The target was the ArnR1-like winged helix-turn-helix domain-containing protein from Candidatus Bathyarchaeota archaeon.

Target sequence: MYTINISSFISGFLARSFKYRDRTTIVTDILKSISNSPFGKKKTQIMQSANLNYTQANRYIKLLIMNGFILITDTETYKITTKGLRFLQTVEQQKIRTRLM

Starting minibinder: DEEEEMEEELLKVFAKELTEAVAAKLGEEGSELEILKAMKEVLGDPNFLKRVIAKLRKRGVSPDYVFLFQLMVLFELDRVEEELEELKEAQ

All structures and binding effects were computed, not measured.

## Round 1

Following L18F, G30Y and E82M, the complex showed impaired predicted binding against the starting design, which remained the reference. Binder L18 had packed against target I10 and L14, G30 had made a backbone hydrogen bond to target I4, and E82 had paired with target R59. The variant could not be placed reliably, so crowding by the rings was only a possibility.

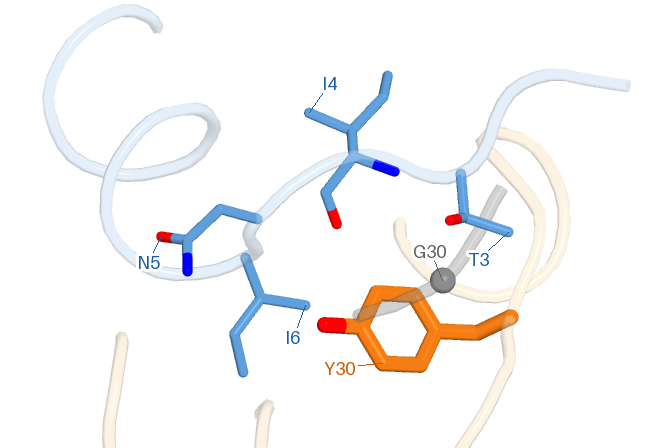
G30Y overlaid on the earlier pose near target I4 and I6, with the old residue gray, the new orange and the target's blue. Only one of the repeated predictions is pictured each time, with dashes for its possible hydrogen bonds; some don't hold up in repeat predictions, and the text doesn't count them.

## Round 2

The variant with M39L, F69Y and E82Q was predicted to bind about as well as the reference. Binder L39 kept target I10 and F13 but lost F9, Y69 kept target F18 but lost L14, and Q82 gave up the salt bridge. The remaining hydrophobic packing apparently sufficed.

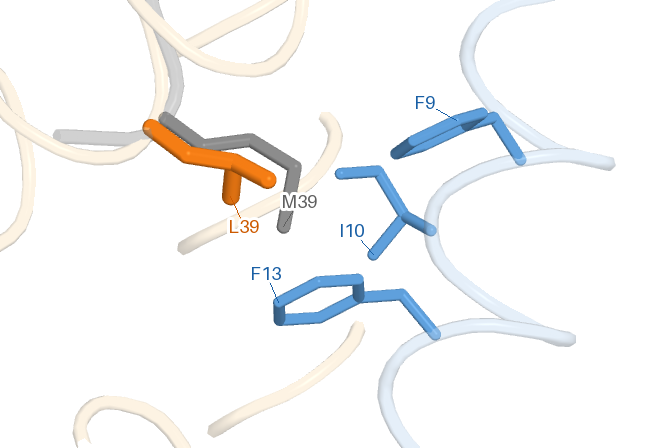
M39L beside target F9, I10 and F13.

## Round 3

Carrying E2R, I35S and S62A, the binder formed a weaker modelled interaction, with no dependable pose. Binder I35 had nestled among target I4, I6 and F9. A small polar serine probably suited that greasy cluster poorly, although its effect was not isolated.

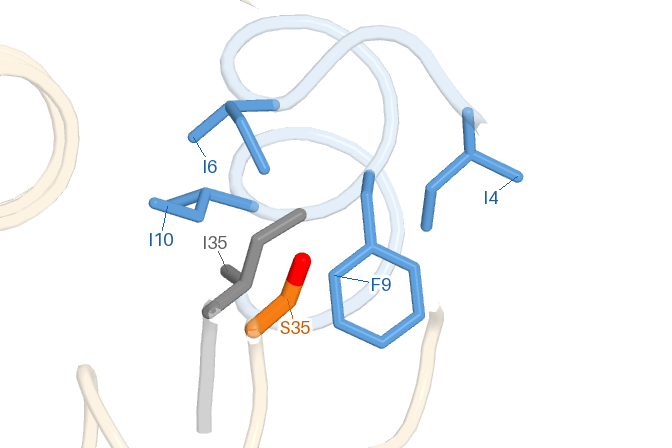
I35S with target I4, I6, F9 and I10.

## Round 4

With G30F, L68F and M72V, the binder was expected to bind about as strongly. Binder F68 reached target R21, F87 and V91, while V72 met target S17 and R21. The loop bearing F30 packed against target I4 and I6 but lost its hydrogen bonds, perhaps an even trade.

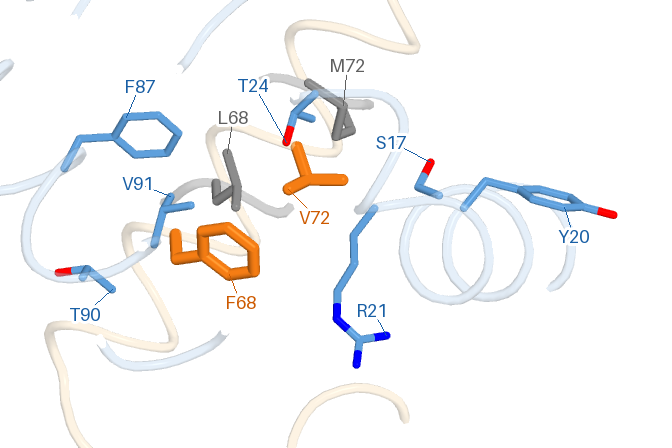
L68F and M72V near target S17, R21, F87 and V91.

## Round 5

For L71V, the prediction was essentially no change in affinity. The shorter side chain withdrew from target N67 and F69, suggesting that this helix 4 contact contributed little in the starting pose.

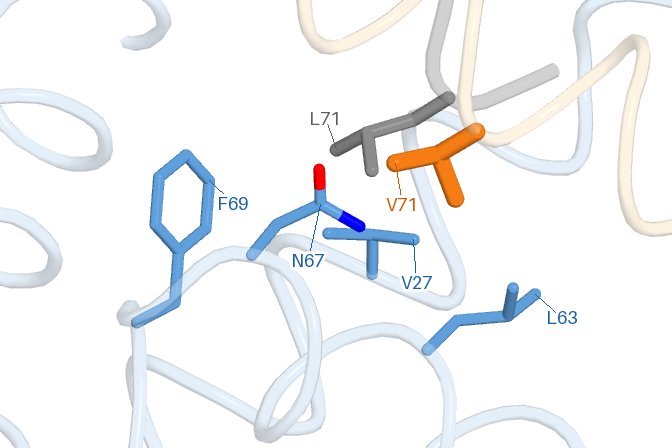
L71V near target V27, N67 and F69.

## Round 6

E3Q, S31Y and M72Y left computed binding roughly flat. Binder Y31 lay against target M1, Y2 and T3, but Q3 lost target T98 and Y72 only grazed target R23 and T24. Extra contact at the target's terminus came with no net gain.

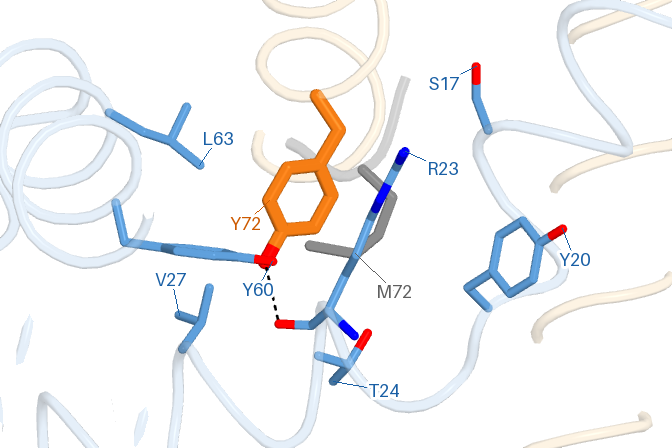
M72Y near target Y20, R23 and T24.

## Round 7

Following I35L, L36P and D64Q, predicted binding was impaired and the pose became uncertain. Binder I35 and L36 had together covered target I4, I6, F9 and F13, while D64 had hydrogen-bonded to target T90. Proline lacks a backbone amide hydrogen and may have disrupted helix 2.

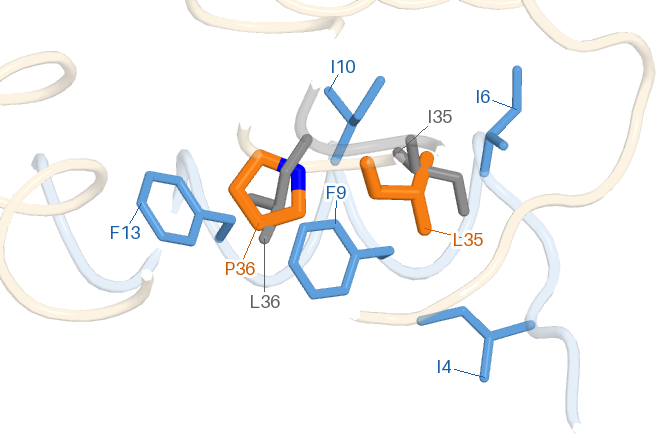
I35L and L36P with target I6, F9 and F13.

## Round 8

The L74M variant was modelled as a comparably effective binder. Leucine had skimmed target L63 and N67, and methionine merely skimmed target L63 and M66, exchanging one marginal hydrophobic contact for another.

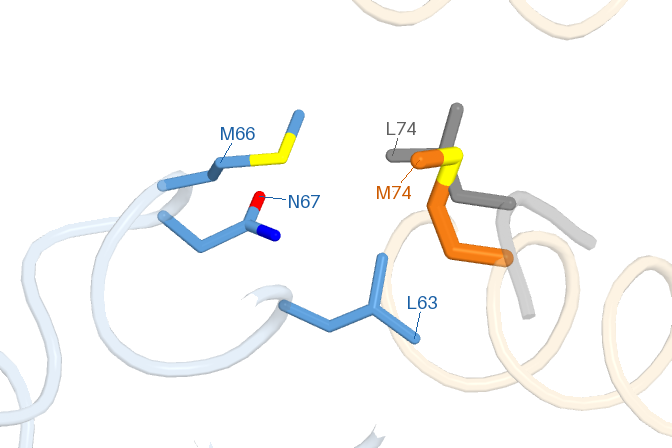
L74M near target L63, M66 and N67.

## Round 9

With D64M, F67Y and L68F, the predicted interaction roughly matched that of the reference. Binder M64 traded the hydrogen bond to target T90 for packing against F87, Y67 reached target K83, and F68 added target V91. The new packing may only have offset lost polar contacts.

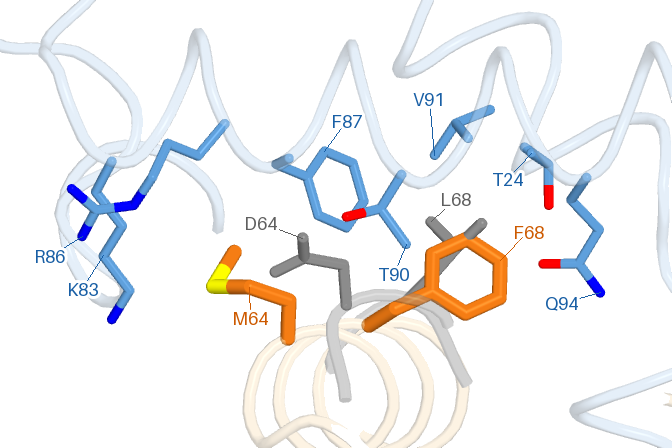
L68F and D64M near target F87, T90 and V91.

## Round 10

With F69L, the binder was expected to hold the target about as strongly. The ring had covered target L14 and F18, whereas leucine only brushed F18, so an aromatic side chain seemed dispensable here.

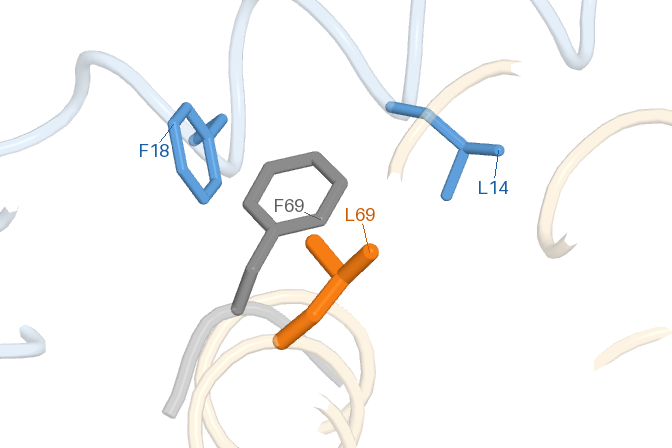
F69L beside target L14 and F18.

## Round 11

For F67M, F75L and E82K, predicted affinity was essentially unchanged. Binder L75 preserved the packing against target R59, Y60 and L63, and M67 hardly reached target F87. K82 abandoned the salt bridge to target R59, again suggesting that this pair mattered little.

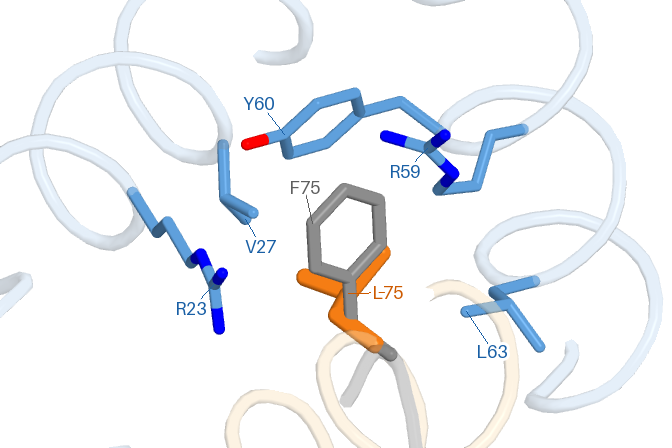
F75L against target R59, Y60 and L63.

## Round 12

T19L, L68N and V73Q brought computed binding down, leaving no trustworthy placement. Binder T19 had touched target S7, L68 target T24 and F87, and V73 target F13 and L14. Burying amides against such largely nonpolar surfaces was plausibly costly, though no single replacement could be blamed.

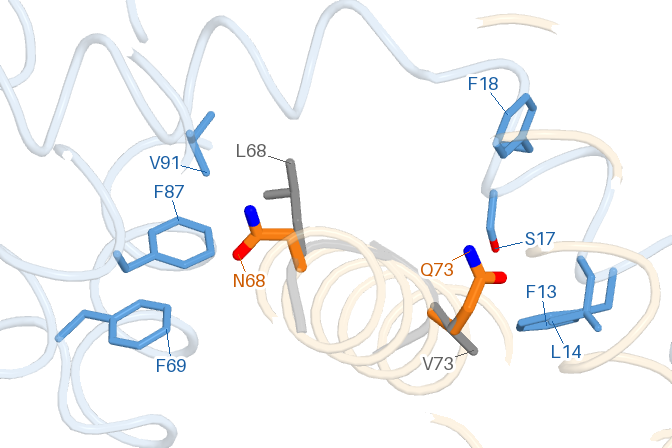
L68N and V73Q overlaid on the earlier pose near target F13, L14 and F87.

## Round 13

Following E32K, F67D and L68Q, predicted binding was about unchanged. Binder K32 still lay against target F9, presumably through its aliphatic stem, D67 made no stable contact, and Q68 only grazed target F87 and Q94. A new salt bridge from binder D78 to target R59 may have compensated for lost packing.

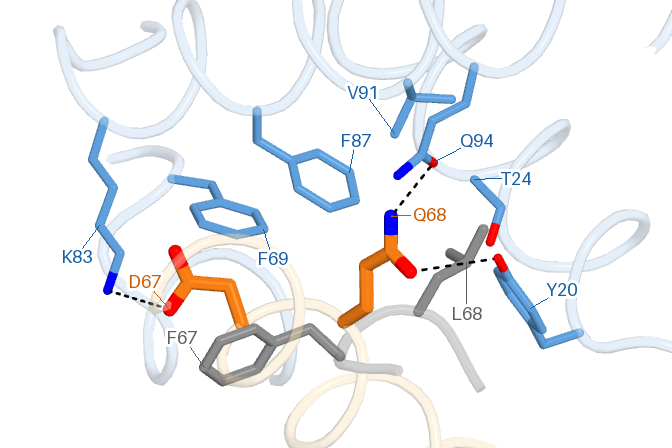
L68Q and F67D near target K83, F87 and Q94.

## Round 14

The variant with T19I, G44M and F75E was predicted to be a far stronger binder and became the reference. Binder I19 added target I10 to its contact with S7, and M44 reached target R59 and L63, where glycine had offered no side chain.

Binder E75 left target R59 and L63, stayed against Y60, and hydrogen-bonded to the backbone of target I26 and V27. Carboxylates suit exposed backbone amides near the start of a helix. Meanwhile binder D64 lost target T90, suggesting that the interface had shifted. The replacements could only be credited together.

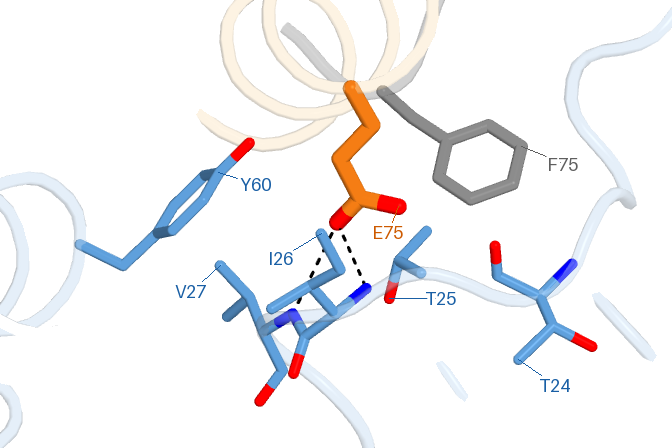
F75E near target I26, V27 and Y60, with the old binder laid onto the new pose.

## Round 15

Carrying E28K, E29T and L71V, the binder formed a far stronger modelled interaction, and all three were kept. Binder K28 retained the backbone hydrogen bond to target I6, and T29 stayed against target I4. Removing these acids had no obvious contact benefit.

Binder position 71 moved from target V27 and F87 to T24, V27 and Y60, while binder F67 gained target V27. Valine, neutral in round 5, may have fitted the shifted interface better, but its share was not isolated.

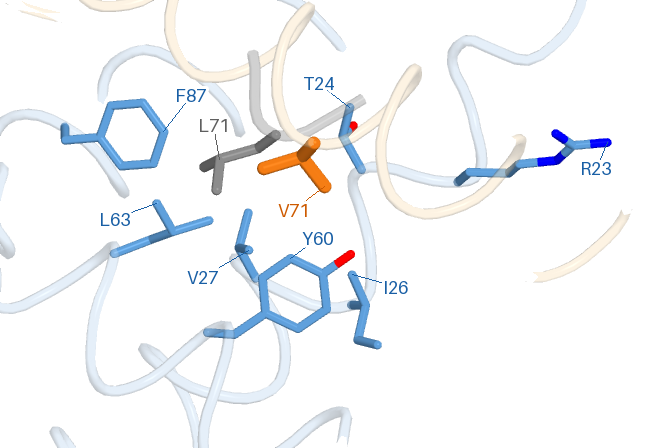
L71V among target T24, V27 and Y60.

## Round 16

With L68Q alone, the binder was expected to bind far less strongly than the new reference. Glutamine kept target F87 and exchanged T24 for T25, while binder D64 lost target F87. The same replacement had been tolerated alongside others in round 13, so the rearranged interface apparently depended more on a hydrophobic residue here.

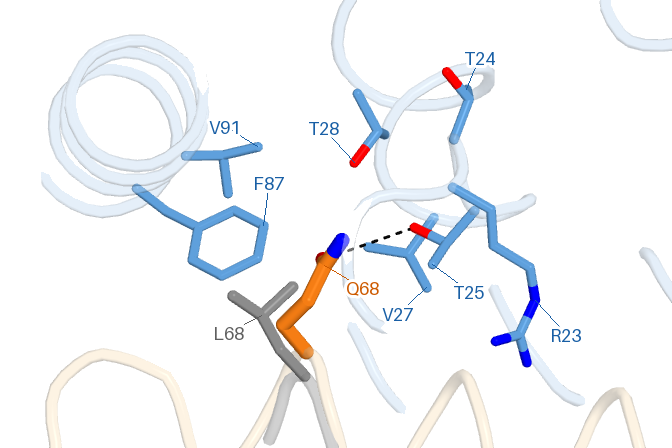
L68Q near target T24, T25 and F87.

## Round 17

For A15R, L68Q and M72Q, the prediction was a loss of affinity. Binder R15 gained packing against target S11 and L14, Q68 hydrogen-bonded to target Q94, and Q72 exchanged target T24 for T25. Given round 16, losing L68 was the likely liability, which the new contacts did not fully repay.

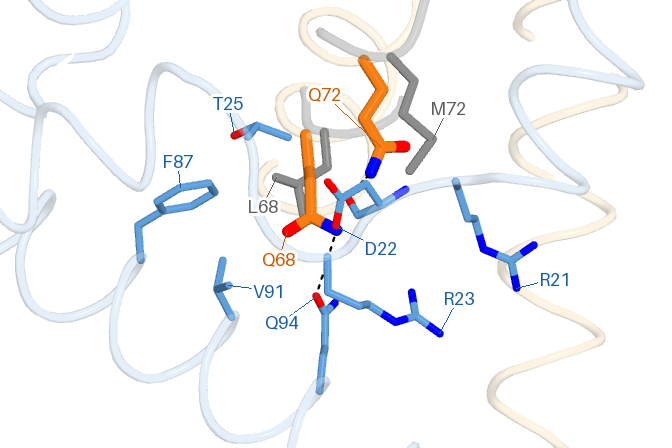
M72Q and L68Q near target R21, T25, F87 and Q94.

## Round 18

L49M moved computed binding up and was kept. This helix 3 leucine had only brushed target N67, methionine made no lasting target contact, and binder M44 lost target K62. The contacts did not explain the gain.

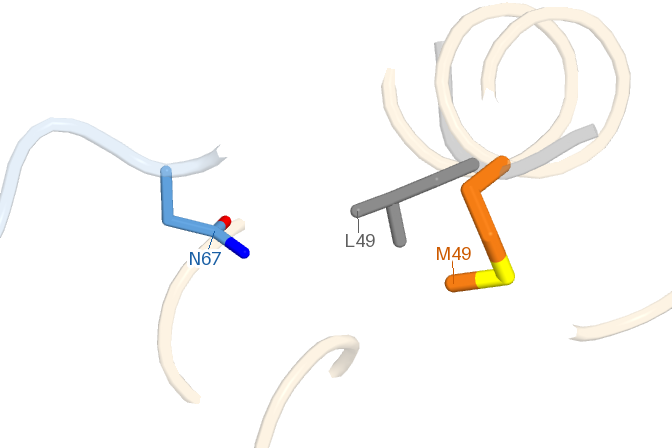
L49M near target N67.

## What the predictions favored

The best design carried T19I, E28K, E29T, G44M, L49M, L71V and F75E. Its interface was confidently modelled, and it was predicted to bind far better than the start.

Final sequence: DEEEEMEEELLKVFAKELIEAVAAKLGKTGSELEILKAMKEVLMDPNFMKRVIAKLRKRGVSPDYVFLFQVMVLEELDRVEEELEELKEAQ

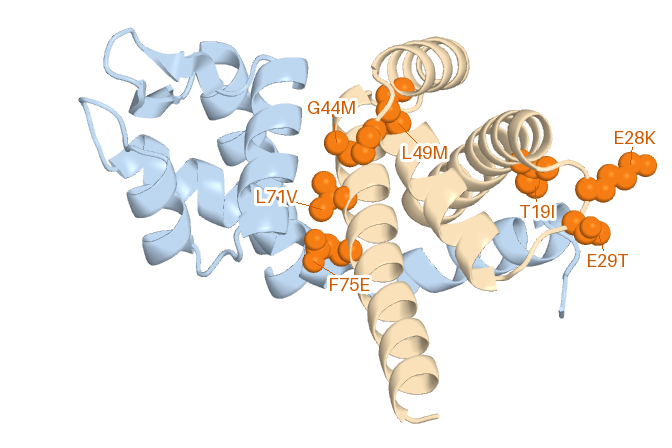
The final complex, with the target pale blue, the binder pale orange and the changed side chains as orange spheres.

The predictions favored hydrophobic cover for target I6, F9, I10, F13 and L14, supplied by binder L18, I19, V22, I35, L36, M39 and V73. Binder K28 and G30 added backbone hydrogen bonds to target I6 and I4.

On the neighbouring surface, the favored design placed nonpolar M44 against target L63, F67 among target V27, L63, F69 and F87, and compact V71 against target V27 and Y60. Binder L68, against target T24 and F87, had the clearest individual support. Acids met the basic rim: binder E75 ended up hydrogen-bonded to target Y60 and, like D78, paired with target R59, while binder E76 paired with target R23.

The predictions argued against glutamine at binder position 68 in this arrangement and, more tentatively, against polar residues at 35 or 73 and proline in helix 2. They also favored retesting replacements after a pose shift, since earlier tolerance did not always carry over.